Our target was the FAD assembly factor SdhE from Gammaproteobacteria.

Target sequence: MSQDKYDLRKIKWRSRRGMRELDQLCDNYLENYFEKAPDEEKDLYLSLLDMQDPELYALLMHKAPYPNEAIKALVLKMNPHLLED

Starting nanobody, numbered sequentially along the chain: QVQLQESGGGLVQAGGSLRLSCAASGNTYYLIAMGWYRQAPGKERELVASISIVGITAYADSVKGRFTISRDNAKNTVYLQMNSLKPEDTAVYYCAAGTTALRRRAGGRGEGYVYWGQGTQVTVSS

Structure prediction before any mutation:
Amino acid sequence: MSQDKYDLRKIKWRSRRGMRELDQLCDNYLENYFEKAPDEEKDLYLSLLDMQDPELYALLMHKAPYPNEAIKALVLKMNPHLLED
Amino acid sequence: QVQLQESGGGLVQAGGSLRLSCAASGNTYYLIAMGWYRQAPGKERELVASISIVGITAYADSVKGRFTISRDNAKNTVYLQMNSLKPEDTAVYYCAAGTTALRRRAGGRGEGYVYWGQGTQVTVSS
Repeated sequence: MSQDKYDLRKIKWRSRRGMRELDQLCDNYLENYFEKAPDEEKDLYLSLLDMQDPELYALLMHKAPYPNEAIKALVLKMNPHLLED
Repeated sequence: QVQLQESGGGLVQAGGSLRLSCAASGNTYYLIAMGWYRQAPGKERELVASISIVGITAYADSVKGRFTISRDNAKNTVYLQMNSLKPEDTAVYYCAAGTTALRRRAGGRGEGYVYWGQGTQVTVSS
């Protein structure tokens, strides 16, 4: 009951950006990682959902430097293509 | 818990410059925006400038072209360079850091949280 913070239906709705690239990365993370993630990673993902789409796109496509290691680790889970250098 | 420490305020003549600094410490990993608000006596606290974790900036119209916000990711520190200062810039300047975007008006709402510094006085004499 008091775990509504991680209500997957609500989070899935917030994850729907209407932009193909972002929707695919968010769907991948929600399907494969979110439910198994530690609370700190879940909280970080929820914070990223509060970014505006151009900002989130820049982060998830590595168009800007990573601000810290936790964000870097999450971005690489969401967009594993970045590992294929 | 996030703590914010401001520095760099003071008294300056009109036309002068000041640089404010704000260092964030504690559990900073989920902060997605940092910035500055200001509050003059009898007025509401208003957003002056913000910068997102990817470096995208926004400014109040009244400071655009005169103030520049920048960020040092490694130190979790933001800076506000204030040039061409006017007496109407006189206010207490508050550093803010959010797990959500910083809004034009400071106020409780929504799903994120905003942390606040204690404020630093900027006084611009004519």

Every structure and binding outcome here came from prediction, and nothing was measured.

## Candidate 1: V54T

We began in the binder's CDR2 with V54T, which was predicted to be neutral. Valine had rested against the target's E55, L59 and A64. Threonine, similar in shape but carrying a hydroxyl, gained a hydrogen bond to E55 and lost A64, while contacts with the target's M51 disappeared nearby. Gains and losses perhaps cancelled, and valine stayed.

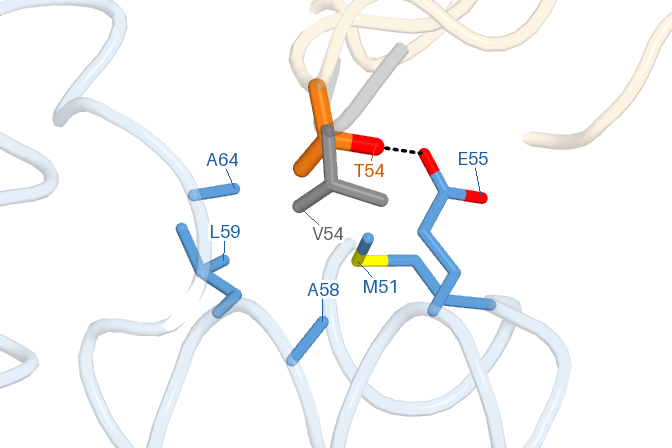
V54T near the target's E55, L59 and A64, with the old side chain gray, the new one orange and target residues blue. Only one of the repeated predictions is pictured each time, with dashes for its possible hydrogen bonds; the description keeps to bonds found in a majority of the models.

## Candidate 2: T99I

T99I, in CDR3, ranked lower than the starting design. Threonine had only grazed the target's S47 and D50, and with isoleucine the binder could not be placed reliably. A larger, wholly nonpolar side chain may have suited this polar stretch of helix poorly.

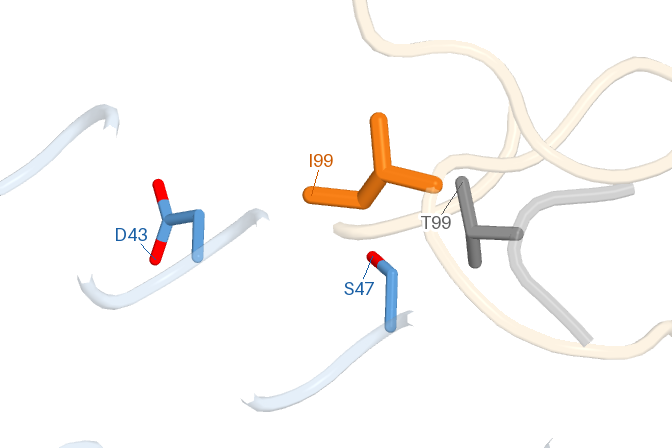
T99I beside the target's D43 and S47.

## Candidate 3: S52A

Back in CDR2, S52A was predicted to diminish binding. Serine had lain just within reach of the target's E55. Removing its hydroxyl left the binding position uncertain, a result that so faint a contact did not readily explain.

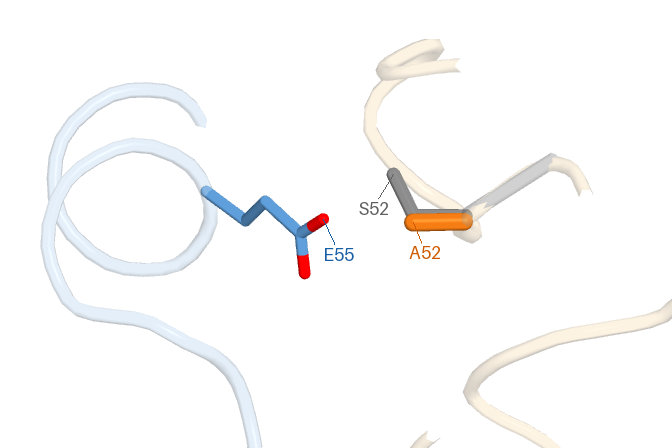
S52A, overlaid on the earlier design's pose, near the target's E55.

## Candidate 4: I32V and T99I

Combining I32V in CDR1 with T99I also underperformed in silico. The binder's I32 had leaned on the target's S47, D50 and M51, and valine offered less side chain to cover them. No dependable complex emerged, but T99I had done that alone, so valine's effect remained unknown.

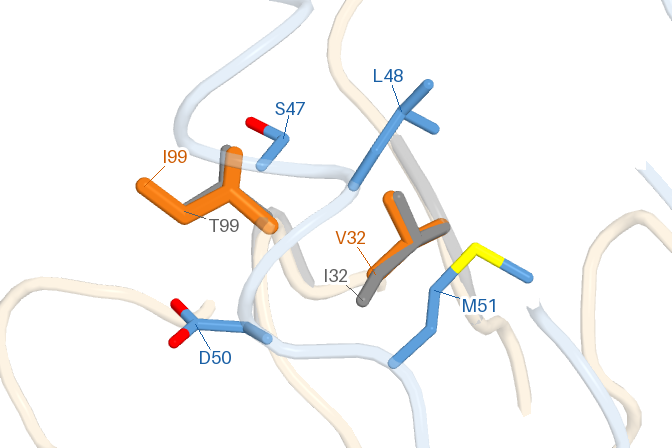
I32V and T99I, overlaid on the earlier design's pose, with the target's S47, D50 and M51.

## Candidate 5: I53W and E111Q

With I53W in CDR2 and E111Q in CDR3, the modelled interface deteriorated. The binder's I53 had sat against the target's M51 and P67, while its E111 had touched the target's R14 and formed a salt bridge with K10. One mutation added bulk and the other removed a charge; either could have caused the uncertain placement that followed.

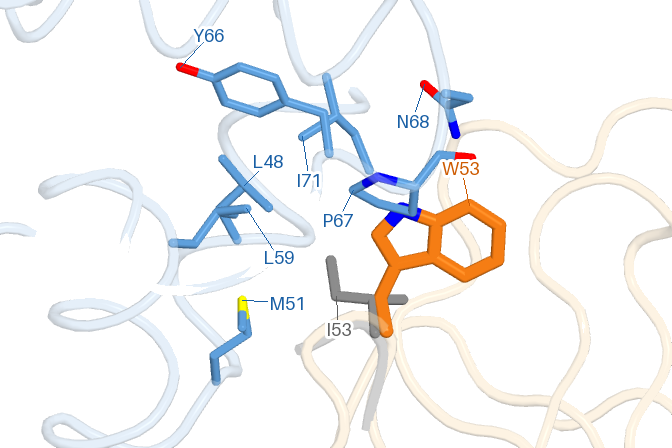
I53W, overlaid on the earlier design's pose, among the target's M51, P67 and I71.

## Candidate 6: I53L

Next came I53L alone, and it was predicted to be deleterious. Leucine matched isoleucine in size and greasiness, yet the model no longer settled on a binding position. That suggested the fit against the target's M51 and P67 depended on where the side chain branched.

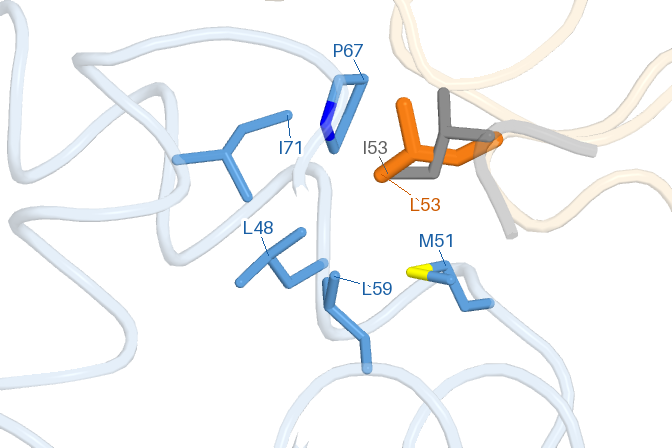
I53L with the target's L48, M51 and P67.

## Candidate 7: I32L and V54A

The pair I32L and V54A, in CDR1 and CDR2, ranked lower. The first reshaped the side chain facing the target's S47, D50 and M51; the second shortened the one facing E55, L59 and A64. The predicted complex was unreliable, and the two effects could not be separated. The starting nanobody remained the best design so far.

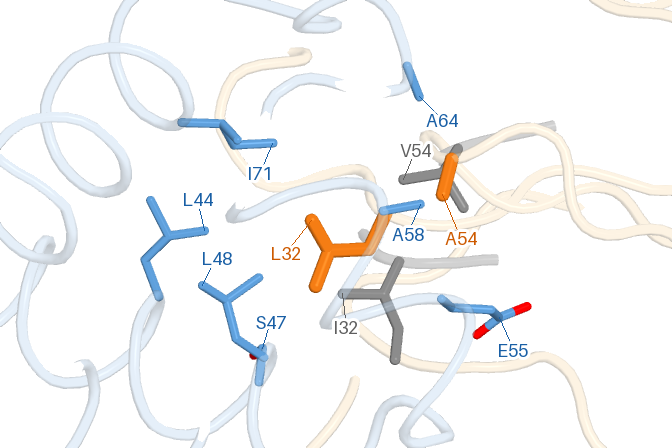
I32L and V54A with the target's S47, L48, E55 and A64.

## Candidate 8: Y30N

Y30N, in CDR1, was predicted to boost binding. Tyrosine had touched the target's L44 and made a backbone hydrogen bond to S47. Asparagine still touched L44 and hydrogen-bonded to S47, while the binder's neighbouring Y29 gained contacts with the target's D43 and L44. The smaller residue may have let the loop settle closer to this helix. Although the binder's I53 lost touch with the target's M51, this became the best design so far.

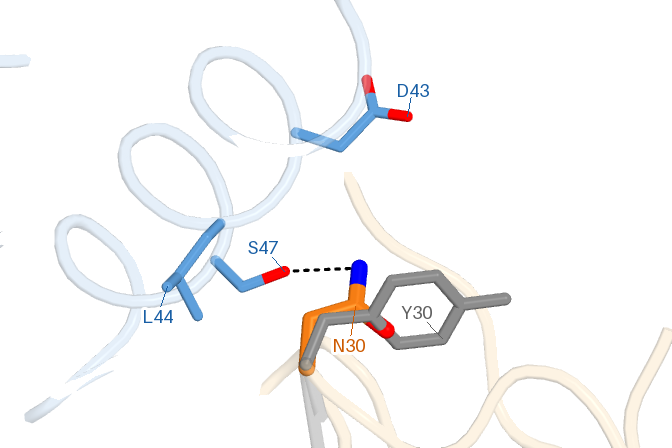
Y30N beside the target's D43, L44 and S47.

## Candidate 9: Y29W and I32V

Adding Y29W and I32V, both in CDR1, made the modelled interface deteriorate sharply. The binder's Y29 had lain across the target's E40, D43 and L44, with a hydrogen bond to D43 and a backbone one to N68. The variant had no trustworthy placement. Tryptophan may have been too bulky, or valine too short for the target's M51; both were discarded.

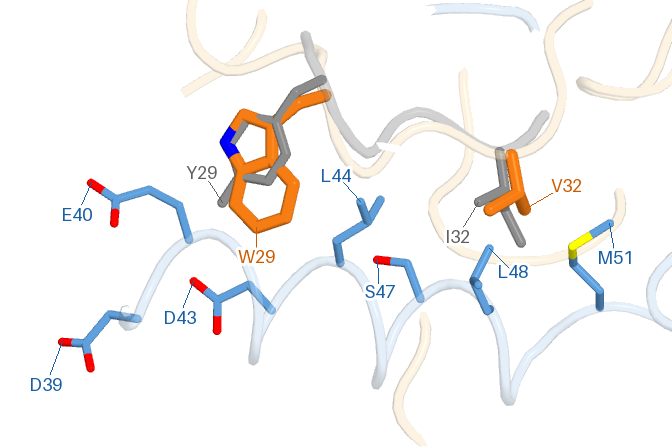
Y29W and I32V with the target's E40, D43, L44 and M51.

## Candidate 10: V54F

In CDR2, V54F underperformed in silico. Valine had nestled among the target's M51, E55, L59 and A64, and phenylalanine left the docking in doubt. Since similarly sized threonine had been tolerated, the ring was probably too large.

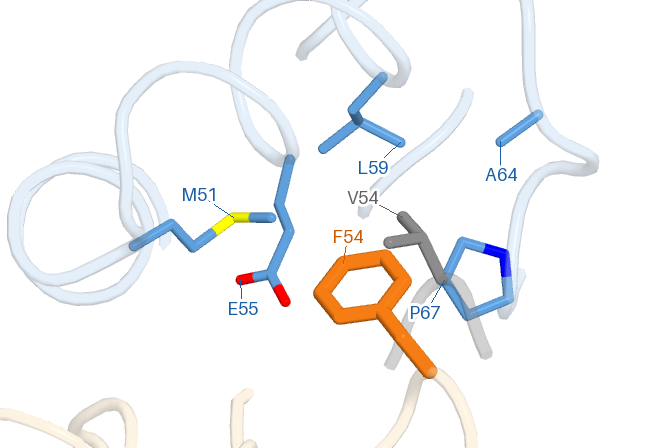
V54F among the target's M51, E55, L59 and A64.

## Candidate 11: Y29K

Y29K was predicted to diminish binding. Lysine might seem a natural partner for the target's acidic E40 and D43, but it lost tyrosine's contacts with both, and with L44, keeping only the backbone hydrogen bond to N68. The binder's N30 also lost its bond to the target's S47. Apparently a flat ring served this surface better than a flexible, charged chain.

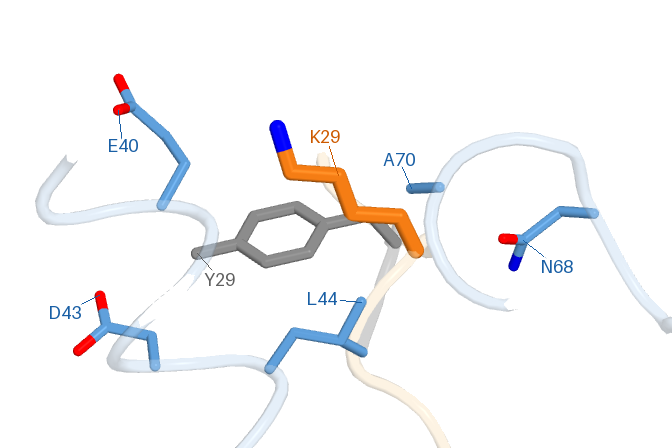
Y29K near the target's E40, D43, L44 and N68.

## Candidate 12: T100V

T100V, in CDR3, ranked lower too. Threonine had pressed against the target's D50, and with valine the binder's position became uncertain. The swap preserved shape but replaced a hydroxyl with a methyl, so the aspartate probably favored a neighbour able to donate a hydrogen bond.

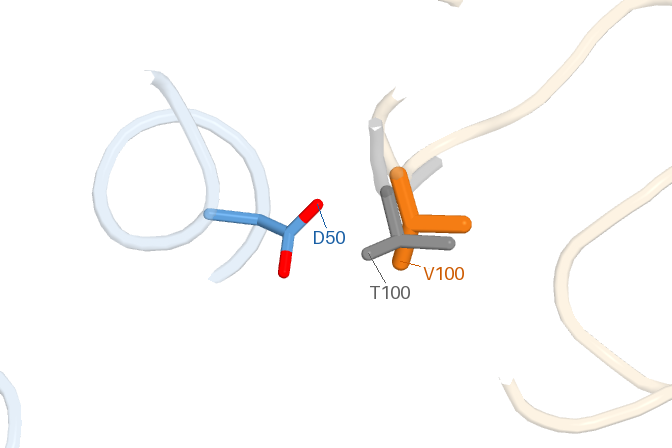
T100V next to the target's D50.

## Candidate 13: I53F

Returning to CDR2, I53F was predicted to be deleterious. In the best design so far, isoleucine had touched the target's P67 and I71. Phenylalanine, like leucine before it, gave no convincing complex, again suggesting that this nonpolar patch was selective about shape.

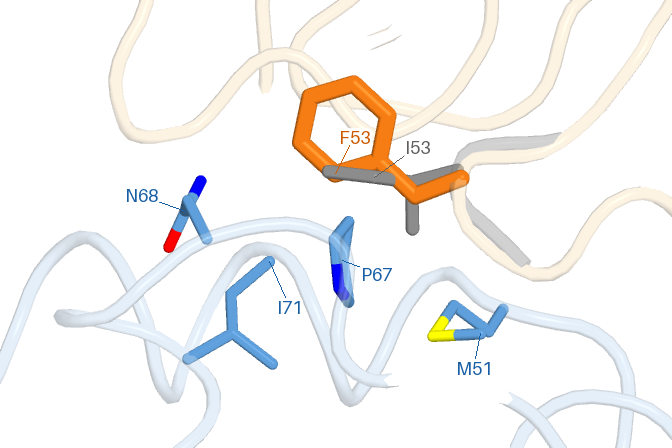
I53F with the target's M51, P67 and I71.

## Candidate 14: E111N

With E111N in CDR3, the modelled interface improved. The binder's glutamate had already lost its salt bridge to the target's K10 and merely touched R14, as asparagine now did. Elsewhere, the binder's I53 regained the target's M51, and its Y29 lost D43. These contacts gave no clear explanation, though shedding a negative charge may have helped near the target's D50. E111N was carried forward with Y30N.

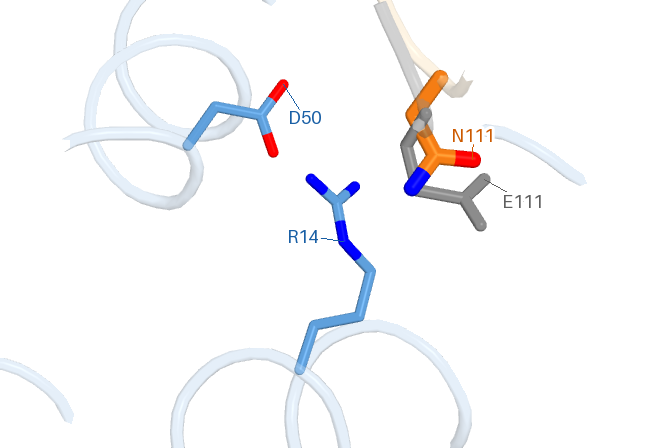
E111N with the target's R14 and D50.

## Candidate 15: G112R

One residue along, G112R ranked far lower. Glycine had only brushed the target's D50, and arginine found no lasting partner. The binder also lost Y29's contact with the target's L44, T100's hydrogen bond to D50 and N111's contact with R14. Such scattered losses suggested that the loop relied on glycine's small size or flexibility.

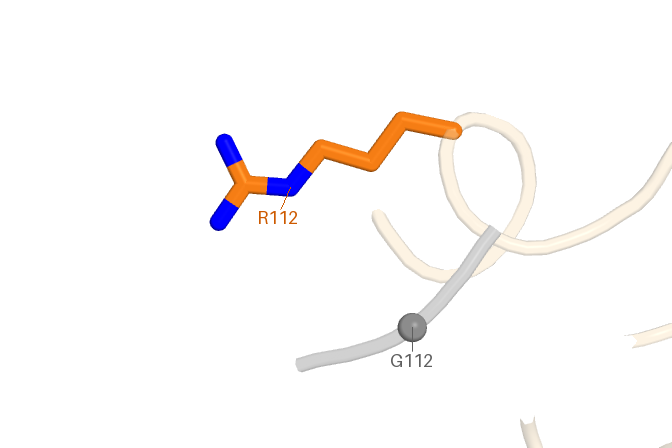
G112R, with the old binder overlaid on the new pose and no target residue close enough to draw.

## Candidate 16: Y29F

Y29F, in CDR1, left the ranking essentially unchanged. Phenylalanine kept tyrosine's contacts with the target's E40 and L44, along with the backbone hydrogen bond to N68. Taken with the lysine result, this suggested that the ring mattered and the hydroxyl was dispensable. Tyrosine stayed.

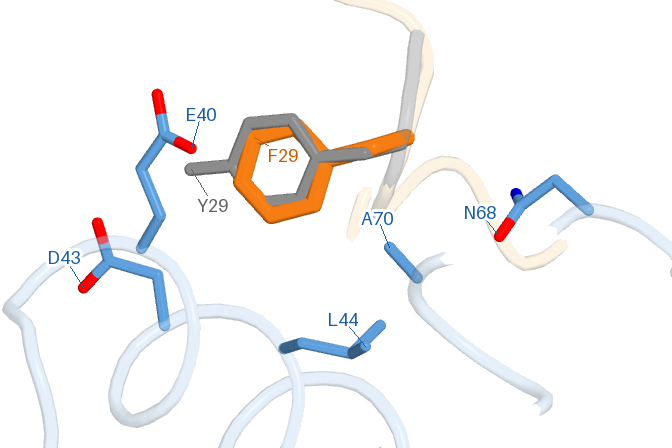
Y29F near the target's E40, L44 and N68.

## Candidate 17: A101R

A101R, in CDR3, outperformed the best design so far in silico. Alanine had scarcely reached the target's D50, whereas arginine extended to Q52 in the adjoining loop. Its length probably added useful contact, and its charge may have suited the acidic surroundings, though no salt bridge appeared. This mutation was kept.

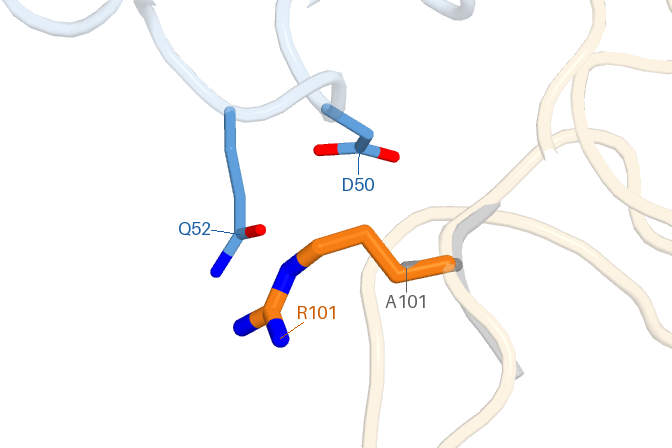
A101R beside the target's D50 and Q52.

## Candidate 18: G112H

G112H was predicted to diminish binding. Histidine gave up glycine's faint contact with the target's D50 and, like arginine, made no persistent contact of its own. Both results pointed to a place in CDR3 that accommodated large side chains poorly.

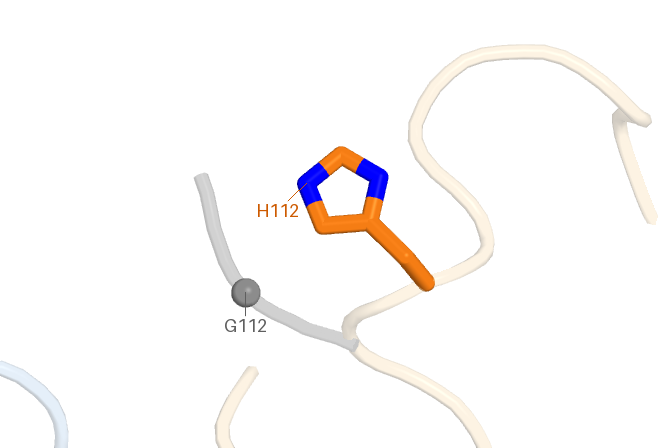
G112H, with the old binder overlaid on the new pose and no target residue near enough to show.

## Candidate 19: S52G and I56Y

Together, S52G and I56Y in CDR2 were predicted to be beneficial. Serine and isoleucine had both contacted the target's E55. Glycine now only skimmed it, while tyrosine covered both E55 and P54, and the binder's I53 and V54 gained backbone hydrogen bonds to E55. Glycine may have made room for the glutamate, and aromatic rings often sit well against proline. Neither mutation was tried alone, so the credit stayed with the pair, and both were kept.

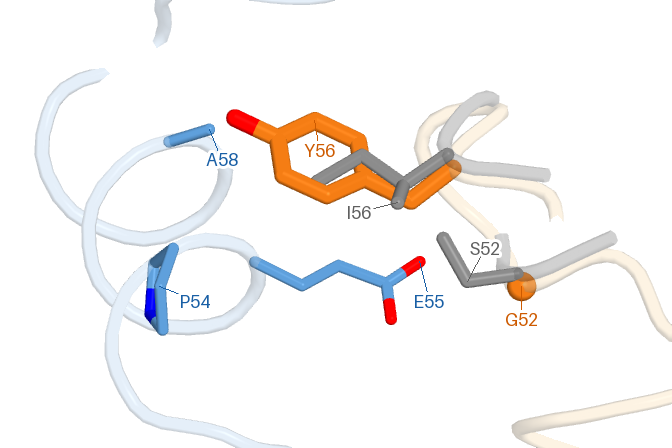
S52G and I56Y with the target's P54, E55 and A58.

## The resulting design

That candidate was the best overall, carrying Y30N, S52G, I56Y, A101R and E111N. It ranked far higher than the starting nanobody, and its interface was predicted with confidence.

Final sequence: QVQLQESGGGLVQAGGSLRLSCAASGNTYNLIAMGWYRQAPGKERELVASIGIVGYTAYADSVKGRFTISRDNAKNTVYLQMNSLKPEDTAVYYCAAGTTRLRRRAGGRGNGYVYWGQGTQVTVSS

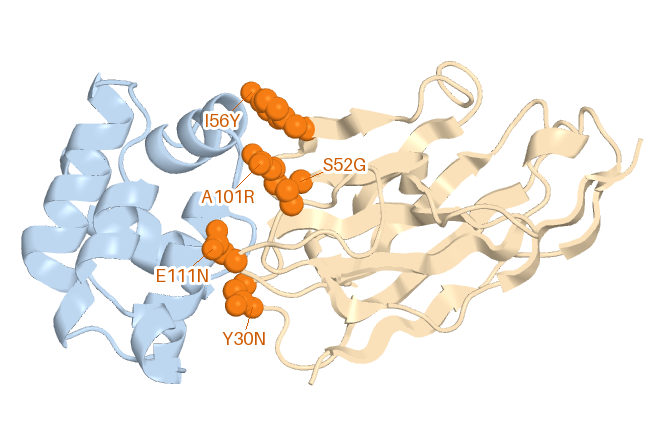
The whole final complex, with the target pale blue, the binder pale orange and side chains that differ from the start as orange spheres.

## What SdhE asked of a binder

In CDR1, the predictions favored tyrosine or phenylalanine at 29, against the target's E40 and L44, and the smaller asparagine over tyrosine at 30, beside S47. The binder's I32 covered the target's S47, D50 and M51, though it was never mutated alone.

In CDR2, they favored isoleucine at 53, against the target's M51 and P67, and a compact valine or threonine at 54, by L59. Glycine at 52 with tyrosine at 56 suited the target's P54 and E55, with the loop's backbone hydrogen-bonding to that glutamate.

In CDR3, they favored threonines at 99 and 100, by the target's S47 and D50, a long arginine at 101 reaching Q52, neutral asparagine at 111 beside R14, and glycine at 112.

The changes to avoid, according to these models, were lysine at 29, alanine at 52, a reshaped side chain at 53, bulk at 54 or 112, and nonpolar replacements for those two CDR3 threonines.